Scientist: The target is a DUF4160 domain-containing protein from Gammaproteobacteria. Its site is a helical stretch with neighbouring loops, and the binder is an antibody Fv.

Target: MPSISMFYGLIVYMYFRDNRQHKLPHIHVRYQDEEVVVSISDGDVLEGRIPPAKMKLLQAWIELHKEELVADWALAATGEQPYKIEPLR

Starting design: VH: EVQLVQSGAEVKKPGESLKISCKGSGYDFTYDVIGWVRQMPGKGLEWMGIILLEFSITRYSPSFQGQVTISADKSITTAYLQWSSLKASDTAMYYCARFSVWGDPSEITLWGQGTLVTVSS VL: DIVMTQTPLSSPVTLGQPASISCRSSQSLKNEFGINLLSWLQQRPGQPPRLLIYEASNRFSGVPDRFSGSGAGTDFTLKISRVEAEDVGVYYCMQSFSGPRTFGGGTKVEIK

The predicted pose of the binder on its target:
């Protein structure tokens, strides 16, 4: 599974060919021992959780990089390597 | 009705250029992935590469990298396959195929009718 | 690139009898969610390919139930329980686990 960005202790990654129950474009995010799955379109939580302060940072980053995230998800969904995306500053 | 419609058959000479098309119709193809597949006469299927229509991002199979150009015009939901200088060995049937990023199932479910390209002196 | 090896190359079958086609991949096609990303395609004479089976065992919409897929990891099988005249054509396995997509060499099914 490729890591596509890291910032503020968050690790953002996608699985190749991720077509489980969450068929909408989404990302996986790990913070310490916690994991959240979020929708790219609106940053809504599909599964899991991370601390609220970290969730706010993640949602801001998603909004800033939405086009890149959709492109990366389309690549990963077809089995192609996604691009790295600029961390939140 | 959702379909991929390819441009018509082509008869060309070696050294000529060619651009063939694959147009999607019947729904919003905005985030679709179009793949191109070659089938040489009497042979199997060969994956050539893909394009993400919305972003014009391409990925090629290694044996086709540098041999063809895949491009798109998202305003008319059309993908293209292009040669700058055709060879006799480019004689084949060319199919386009669609993988919808939003689709269920998450696989190629739609194929164009094919474009026969014949390259001979 | 993932190599797909398909056997047999030709499968002549008596009408109404079963056919079985094997596909092996050079690496596991099972993703981290346990899904085997192997598809089966049918190409009838003079037609484009069409999807029969996705994710190793799921029939695509409109595909008759005489077609079934099985297998996991590196070994996969397509079965036609009772071959009909309309089943004549070439069958391909295709991996969609990792780009570029790759195909097996094809199996020609024909009525003898």
């Amino acid at each position: 599974m490729p890591s596509i960005s890291m910032f503020y202790g968050l690790i953002v990654y996608m699985y190749f060919r991720d077509n489980r129950q969450h068929k909408l474009p989404h990302i996986h995010v790990r913070y310490q021992d916690e994991e959240v799955v979020v929708s790219i379109s609106d940053g809504d939580v599909l599964e899991g959780r991370i601390p609220p302060a970290k969730m706010k940072l993640l949602q801001a980053w998603i909004e800033l990089h939405k086009e890149e995230l959709v492109a990366d998800w389309a690549l990963a969904a077809t089995g192609e390597q996604p691009y790295k995306i600029e961390p939140l500053r | 009705e959702v379909q991929l419609v390819q441009s018509g058959a082509e008869v060309k000479k070696p050294g000529e250029s060619l651009k063939i098309s694959c147009k999607g119709s019947g729904y919003d193809f905005t985030y679709d992935v179009i793949g191109w597949v070659r089938q040489m006469p009497g042979k199997g299927l060969e994956w050539m590469g893909i394009i993400l229509l919305e972003f014009s991002i391409t990925r090629y199979s290694p044996s086709f990298q540098g041999q063809v150009t895949i491009s798109a015009d998202k305003s008319i939901t059309t993908a293209y396959l292009q040669w700058s200088s055709l060879k006799a060995s480019d004689t084949a049937m060319y199919y386009c195929a669609r993988f919808s990023v939003w689709g269920d199932p998450s696989e190629i479910t739609l194929w164009g009718q094919g474009t026969l390209v014949t390259v001979s002196s | 690139d993932i190599v797909m090896t398909q056997t047999p190359l030709s499968s002549p079958v008596t009408l109404g009898q079963p056919a079985s086609i094997s596909c092996r991949s050079s690496q596991s096609l099972k993703n981290e969610f346990g899904i085997n990303l192997l598809s089966w395609l049918q190409q009838r004479p003079g037609q484009p390919p069409r999807l029969l089976i996705y994710e190793a065992s799921n029939r695509f919409s409109g595909v008759p139930d005489r077609f079934s897929g099985s297998g996991a990891g590196t070994d996969f099988t397509l079965k036609i329980s009772r071959v009909e005249a309309e089943d004549v054509g070439v069958y391909y396995c295709m991996q969609s686990f990792s780009g570029p997509r790759t195909f097996g060499g094809g199996t020609k099914v024909e009525i003898k």

How do they meet?

Colleague: Every structure, gain, loss and tie here is computed, not measured. Numbering is sequential along each chain, and residues without a heavy-chain or light-chain label are the target's. The heavy chain mainly covers helical Val70 to Thr78 and the following loop, while the light chain mainly meets the loop from Tyr15 to Arg20.

Scientist: Heavy-chain Tyr31 touches Val70, heavy-chain Arg59 hydrogen-bonds to Tyr83 and the Gln81 backbone, and light-chain Phe33 lies against Tyr15, Asp18 and Arg20. Does heavy-chain Y31A/R59Q with light-chain F33L make a better binder?

Colleague: No, a far worse one is predicted, with no reliable placement on the target. Shrinking three contacting side chains probably removes too much, though their shares can't be separated.

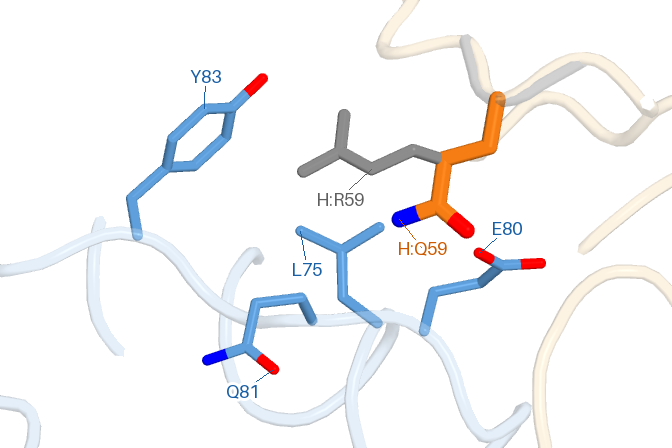
Heavy-chain R59Q is laid onto the earlier pose, with the old side chain gray, the new one orange, and target Leu75, Glu80, Gln81 and Tyr83 blue. Only one of the repeated predictions is pictured each time, with dashes for its possible hydrogen bonds; the text counts only contacts that most of the models share.

Scientist: Light-chain Glu55 only grazes Asn19. What is the predicted effect of E55L?

Colleague: None. Leucine rests against Arg17, but light-chain Ser96 loses its hydrogen bonds to that residue, perhaps an even trade.

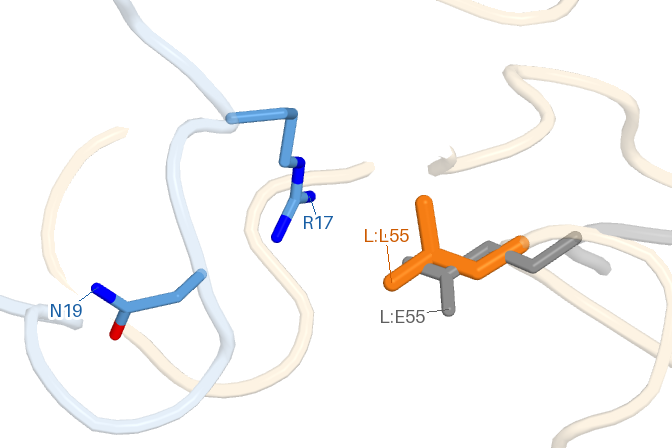
Light-chain E55L is shown with target Arg17 and Asn19.

Scientist: Besides its hydrogen bonds, heavy-chain Arg59 lies along Leu75 and Glu80. Does R59N compromise recognition?

Colleague: Yes, predicted recognition suffers severely, and no dependable arrangement emerges. Asparagine is probably too short to span arginine's partners, and it offers no positive charge beside Glu80.

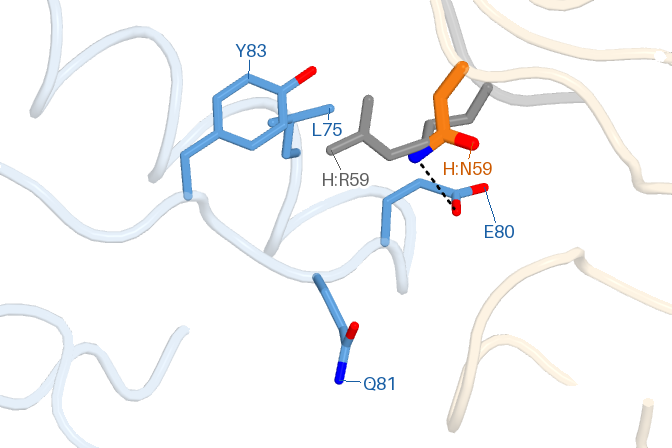
Heavy-chain R59N is shown with target Leu75, Glu80, Gln81 and Tyr83.

Scientist: Heavy-chain Phe99 touches Ala77 and Thr78, and light-chain Ser96 hydrogen-bonds to Arg17. Is heavy-chain F99E with light-chain S96W harmful or helpful?

Colleague: Harmful, by prediction. Glutamate forms a salt bridge with Arg17 but leaves Ala77, while tryptophan leans on Arg17 without hydrogen bonding. The new charge pairing apparently cannot cover the losses.

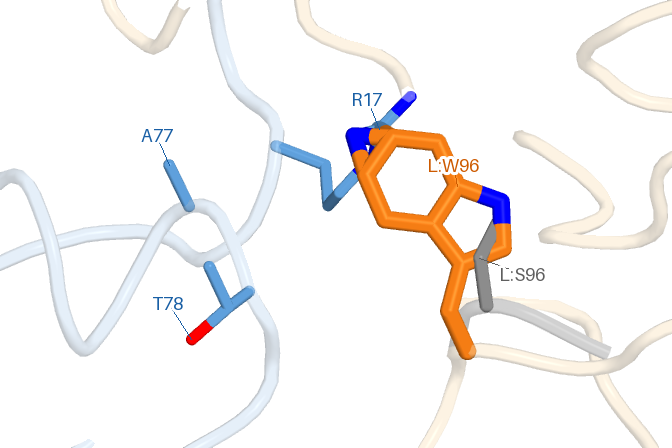
Light-chain S96W is shown with target Arg17, Ala77 and Thr78.

Scientist: Light-chain Glu32 touches Tyr15, and light-chain Leu37 touches Arg17. How would you summarise E32K/L37T?

Colleague: Essentially unaltered predicted binding. Lysine adds a hydrogen bond to Tyr15 while threonine nearly lets go of Arg17, so the swaps may cancel.

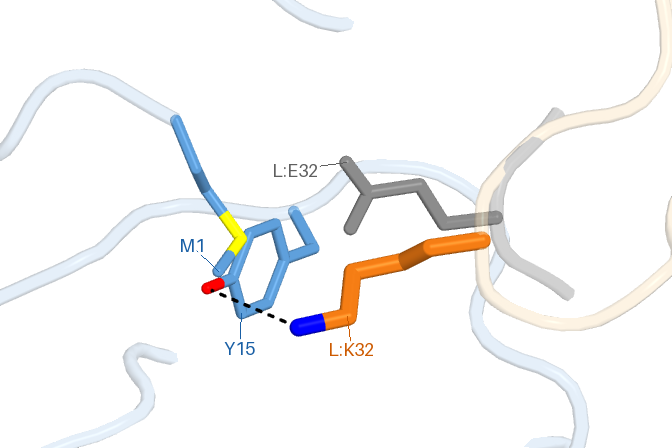
Light-chain E32K is shown with target Met1 and Tyr15.

Scientist: Heavy-chain Phe55 covers Val70 and Ala71, and light-chain Asn31 hydrogen-bonds to the Arg17 backbone. Does heavy-chain F55M with light-chain N31W improve the binder?

Colleague: No, it is predicted to be far worse, and its position is too uncertain to read contacts. Losing the ring on the helix, crowding a small polar site, or both could be responsible.

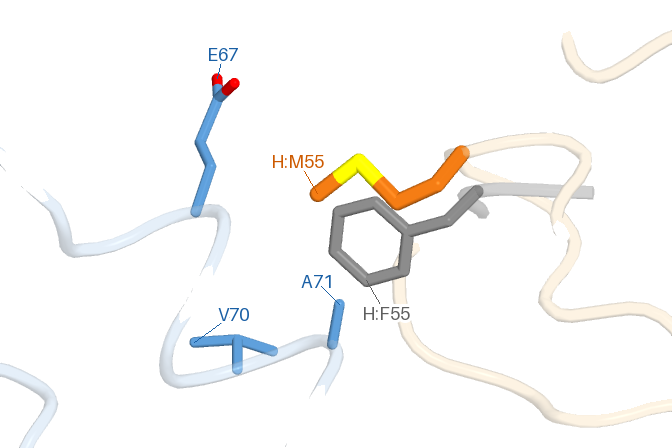
Heavy-chain F55M is shown with target Glu67, Val70 and Ala71.

Scientist: Still on the starting design, heavy-chain Phe99 touches Ala77 and Thr78, the heavy-chain Ser106 backbone bonds to Arg17, and light-chain Ser98 grazes Gly79. What is the prediction for heavy-chain F99I/S106Q with light-chain S98E?

Colleague: Improvement. This candidate becomes the current lead. Isoleucine keeps Thr78, glutamine keeps the backbone bond and adds Asn19 and Ala77, and glutamate still only grazes Gly79. Heavy-chain Asp104 and Glu107 gain salt bridges to the target's Lys23 and Arg17, respectively. The third heavy-chain binding loop may sit better overall.

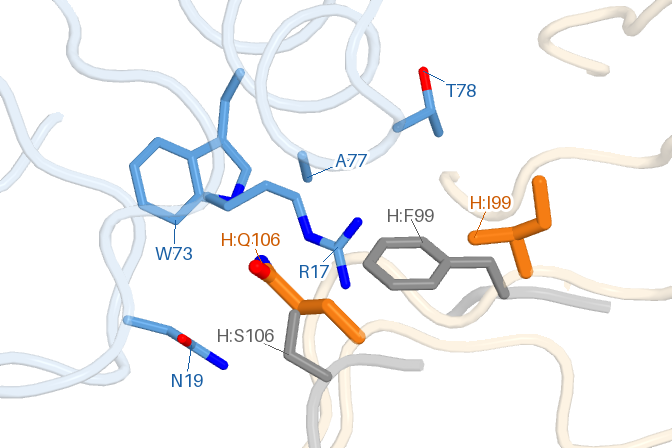
Heavy-chain F99I/S106Q is shown with target Arg17, Asn19, Trp73, Ala77 and Thr78.

Scientist: Heavy-chain Phe55 now covers Glu67, Val70 and Ala71, and heavy-chain Arg59 retains its partners. Does F55Y/R59H compromise recognition?

Colleague: Yes, modelled recognition weakens. Tyrosine loses Val70. Histidine hydrogen-bonds to Glu80 and Tyr83 but gives up Leu75 and Gln81. Poorer coverage of the helix's nonpolar face is a plausible cause.

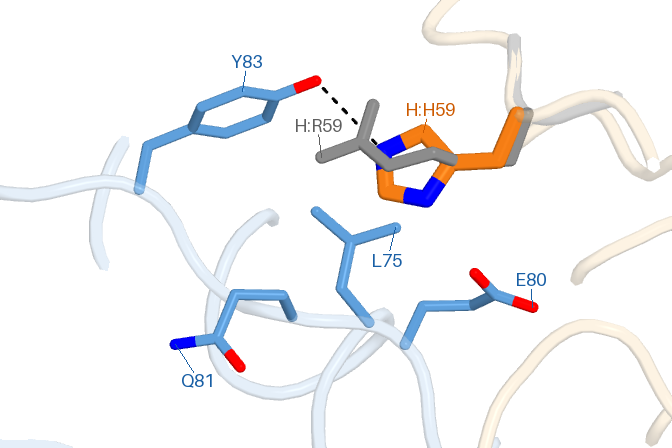
Heavy-chain R59H is shown with target Leu75, Glu80, Gln81 and Tyr83.

Scientist: Light-chain Glu98 hardly reaches Gly79. What effect is expected from reverting it with E98S?

Colleague: None. Serine is equally peripheral, which suggests the earlier gain comes from the heavy-chain pair. The current lead keeps glutamate.

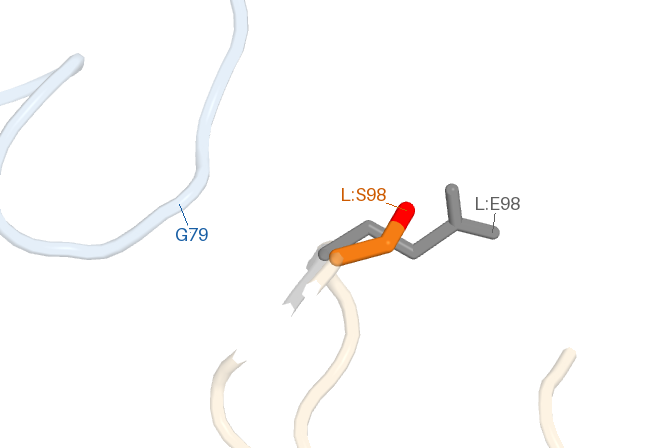
Light-chain E98S is shown with target Gly79.

Scientist: Is heavy-chain F55L, replacing the ring over Glu67, Val70 and Ala71, harmful or helpful?

Colleague: Very harmful to predicted binding. Leucine retains only Ala71. Being hydrophobic seems insufficient here, where phenylalanine's broad, flat ring spans a helical turn.

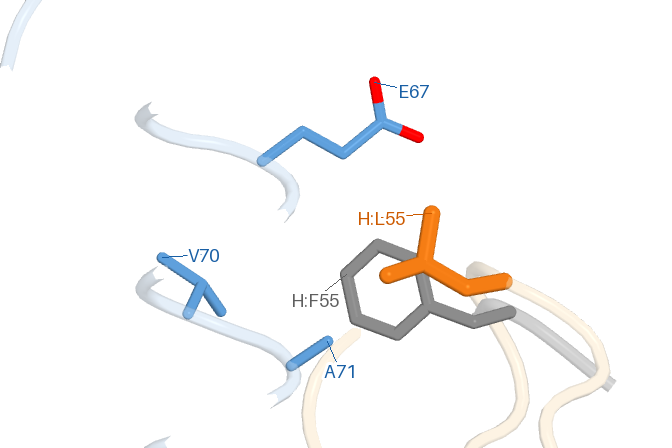
Heavy-chain F55L is shown with target Glu67, Val70 and Ala71.

Scientist: Heavy-chain Gly103 brushes Asn19, while heavy-chain Gln106 touches Asn19 and Ala77 and bonds through its backbone to Arg17. What is your summary of G103N/Q106I?

Colleague: Enhanced predicted binding, making this the current lead. Asparagine has no stable contact, and isoleucine keeps Ala77 and the backbone bond. A nonpolar neighbour may suit Ala77, but the contacts don't readily explain the gain, especially as heavy-chain Glu107 loses its salt bridge.

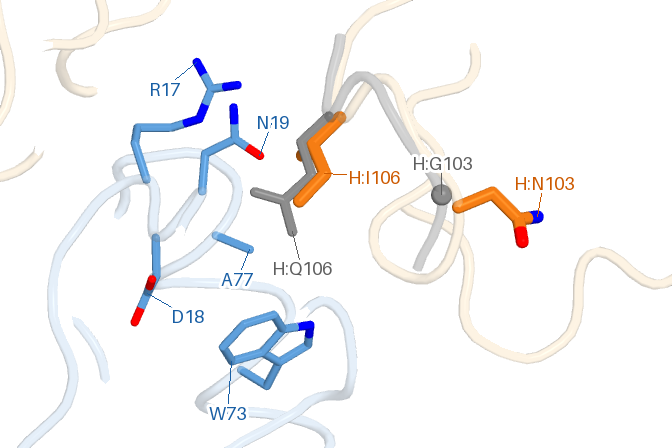
Heavy-chain G103N/Q106I is shown with target Arg17, Asn19, Trp73 and Ala77.

Scientist: Light-chain Phe60 has no lasting contact with the target. Does F60A make a better binder?

Colleague: No, it is predicted to be about the same. Alanine also stays clear of the target, which probably explains the tolerance.

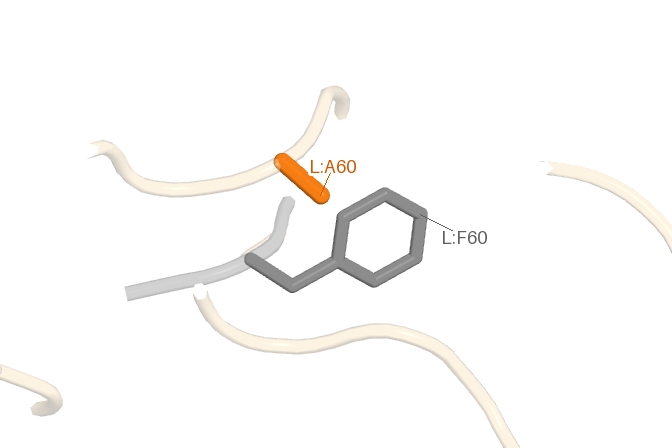
Light-chain F60A is shown with no target residue near enough to draw.

Scientist: Heavy-chain Val101 touches Trp73, Ala74 and Ala77, and light-chain Ser96 hydrogen-bonds to Arg17. What verdict describes the prediction for heavy-chain V101Y with light-chain S96K?

Colleague: Decline. Tyrosine loses Ala77, and lysine trades the Arg17 bonds for contact with Phe16. The ring may be too bulky against the helix, or lysine's charge unwelcome near Arg17.

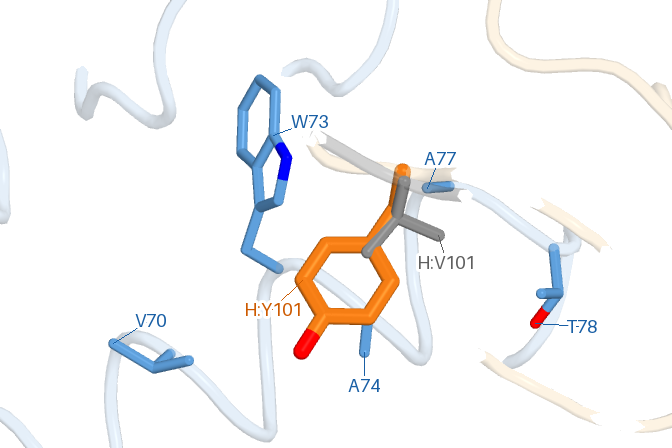
Heavy-chain V101Y is shown with target Trp73, Ala74 and Ala77.

Scientist: Light-chain Arg101 sits close to Arg17, which is also positive. Does R101W compromise recognition?

Colleague: No, predicted recognition improves, and this candidate becomes the current lead. Tryptophan lies against Thr78 and hydrogen-bonds to its backbone, while heavy-chain Glu107 regains its salt bridge with Arg17. Relief of repulsion and the added contacts probably both help.

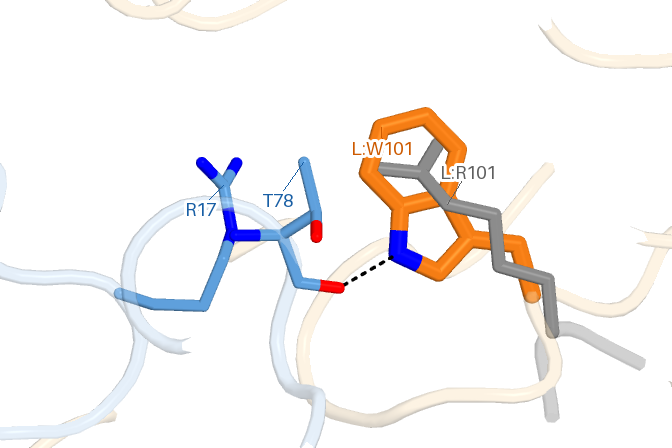
Light-chain R101W is shown with target Arg17 and Thr78.

Scientist: Heavy-chain Tyr31 touches Val70, heavy-chain Val33 skims Ala74 and Thr78, and heavy-chain Leu52 covers Ala71, Ala74 and Leu75. Is Y31W/V33T/L52I harmful or helpful?

Colleague: Harmful to the modelled complex. Tryptophan and threonine preserve the old contacts, but isoleucine loses Ala71. That makes it a suspect, though the swap isn't isolated.

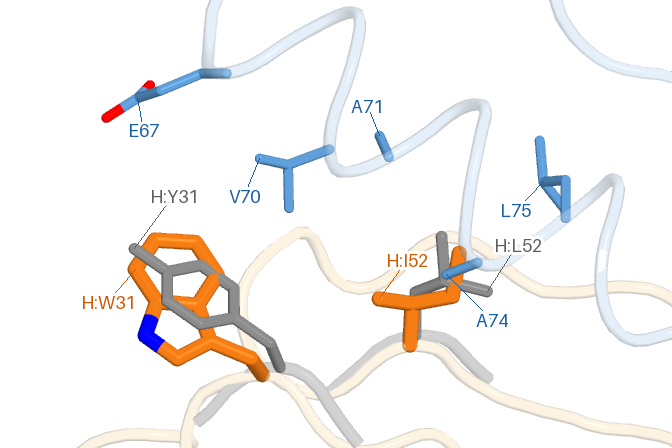
Heavy-chain Y31W/L52I is shown with target Val70, Ala71, Ala74 and Leu75.

Scientist: With heavy-chain Leu52 on those same three residues and light-chain Glu32 on Tyr15, how would you summarise heavy-chain L52I with light-chain E32W?

Colleague: Reduced predicted binding. Tryptophan keeps Tyr15, and isoleucine again misses Ala71. The repetition suggests that leucine's branching, farther from the backbone, fits this surface better.

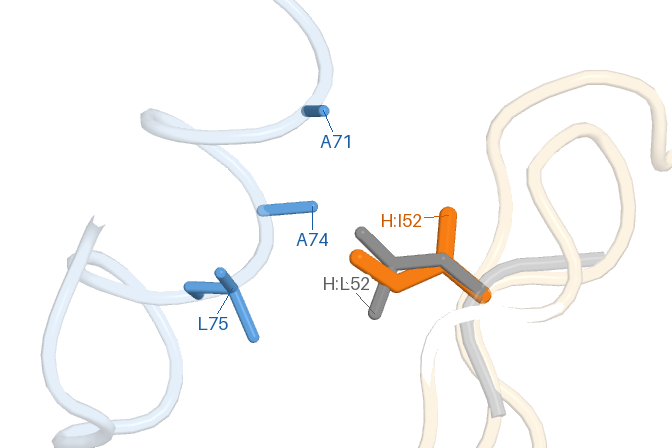
Heavy-chain L52I is shown with target Ala71, Ala74 and Leu75.

Scientist: Does heavy-chain L52N alone, replacing that leucine over Ala71, Ala74 and Leu75, make a better binder?

Colleague: No, the prediction is far worse. Asparagine merely brushes Ala74, and heavy-chain Arg59 loses its bond to Gln81. A polar amide probably suits this nonpolar patch poorly, despite its similar size.

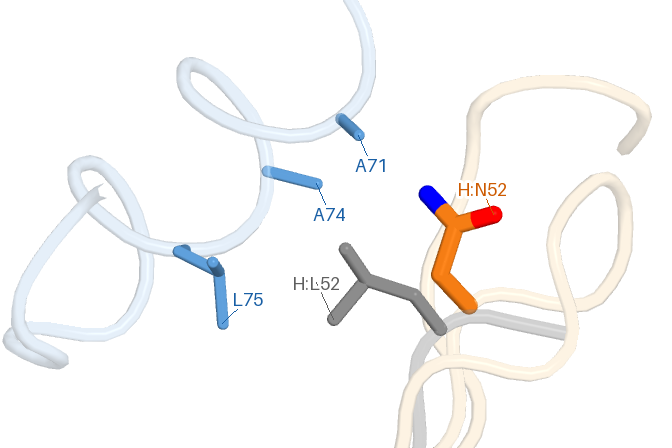
Heavy-chain L52N is shown with target Ala71, Ala74 and Leu75.

Scientist: Heavy-chain Tyr31 touches Val70, heavy-chain Ile57 touches Leu75 and Tyr83, and heavy-chain Arg59 bonds to Gln81 and Tyr83. What is predicted for Y31W/I57L/R59K?

Colleague: Decline, and a large one. All three retain their packing, but lysine makes neither hydrogen bond. Charge alone probably cannot replace arginine's forked array of donors, although the other swaps may contribute.

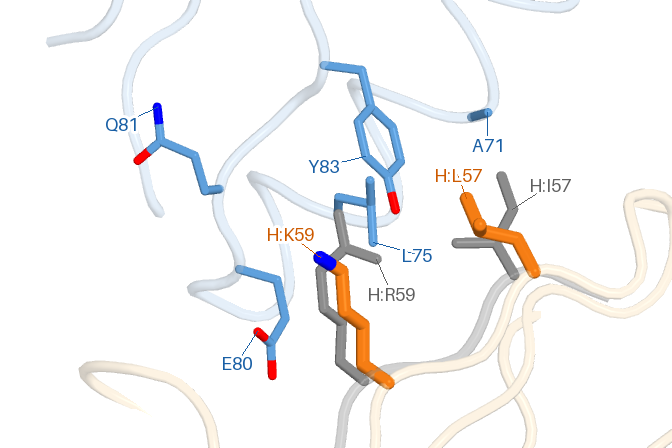
Heavy-chain I57L/R59K is shown with target Leu75, Glu80, Gln81 and Tyr83.

Scientist: Which candidate is best overall?

Colleague: The one carrying heavy-chain F99I/G103N/S106I and light-chain S98E/R101W. Its predicted binding is far better than the starting design's, and its interface is modelled with confidence.

Final design: VH: EVQLVQSGAEVKKPGESLKISCKGSGYDFTYDVIGWVRQMPGKGLEWMGIILLEFSITRYSPSFQGQVTISADKSITTAYLQWSSLKASDTAMYYCARISVWNDPIEITLWGQGTLVTVSS VL: DIVMTQTPLSSPVTLGQPASISCRSSQSLKNEFGINLLSWLQQRPGQPPRLLIYEASNRFSGVPDRFSGSGAGTDFTLKISRVEAEDVGVYYCMQSFEGPWTFGGGTKVEIK

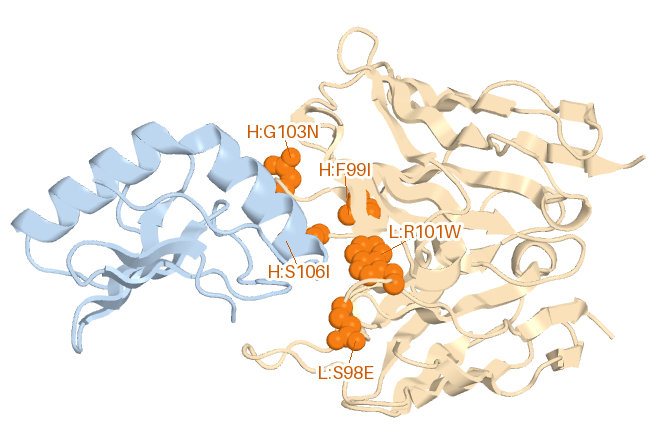
The final complex is shown with the target pale blue, the binder pale orange, and side chains that differ from the start as orange spheres.

Scientist: So what does this target want from a binder?

Colleague: Along the helix, the predictions favor precisely shaped nonpolar side chains: heavy-chain Leu52 over Ala71, Ala74 and Leu75, and heavy-chain Phe55 over Glu67, Val70 and Ala71. At its end and beyond, they favor packing combined with hydrogen bonds, from light-chain Trp101 at Thr78 and heavy-chain Arg59 at Gln81 and Tyr83.

Around Arg17, the favored design offers small polar partners in light-chain Asn31 and Ser96 and an opposite charge in heavy-chain Glu107. Heavy-chain Val101 and Ile106 add compact packing and backbone bonds nearby. These choices are less certain, because none is varied alone.

The predictions argue against shortening heavy-chain Arg59, removing the ring of heavy-chain Phe55, making heavy-chain Leu52 polar or, probably, rebranching it, and placing positive charge beside the target's Arg17.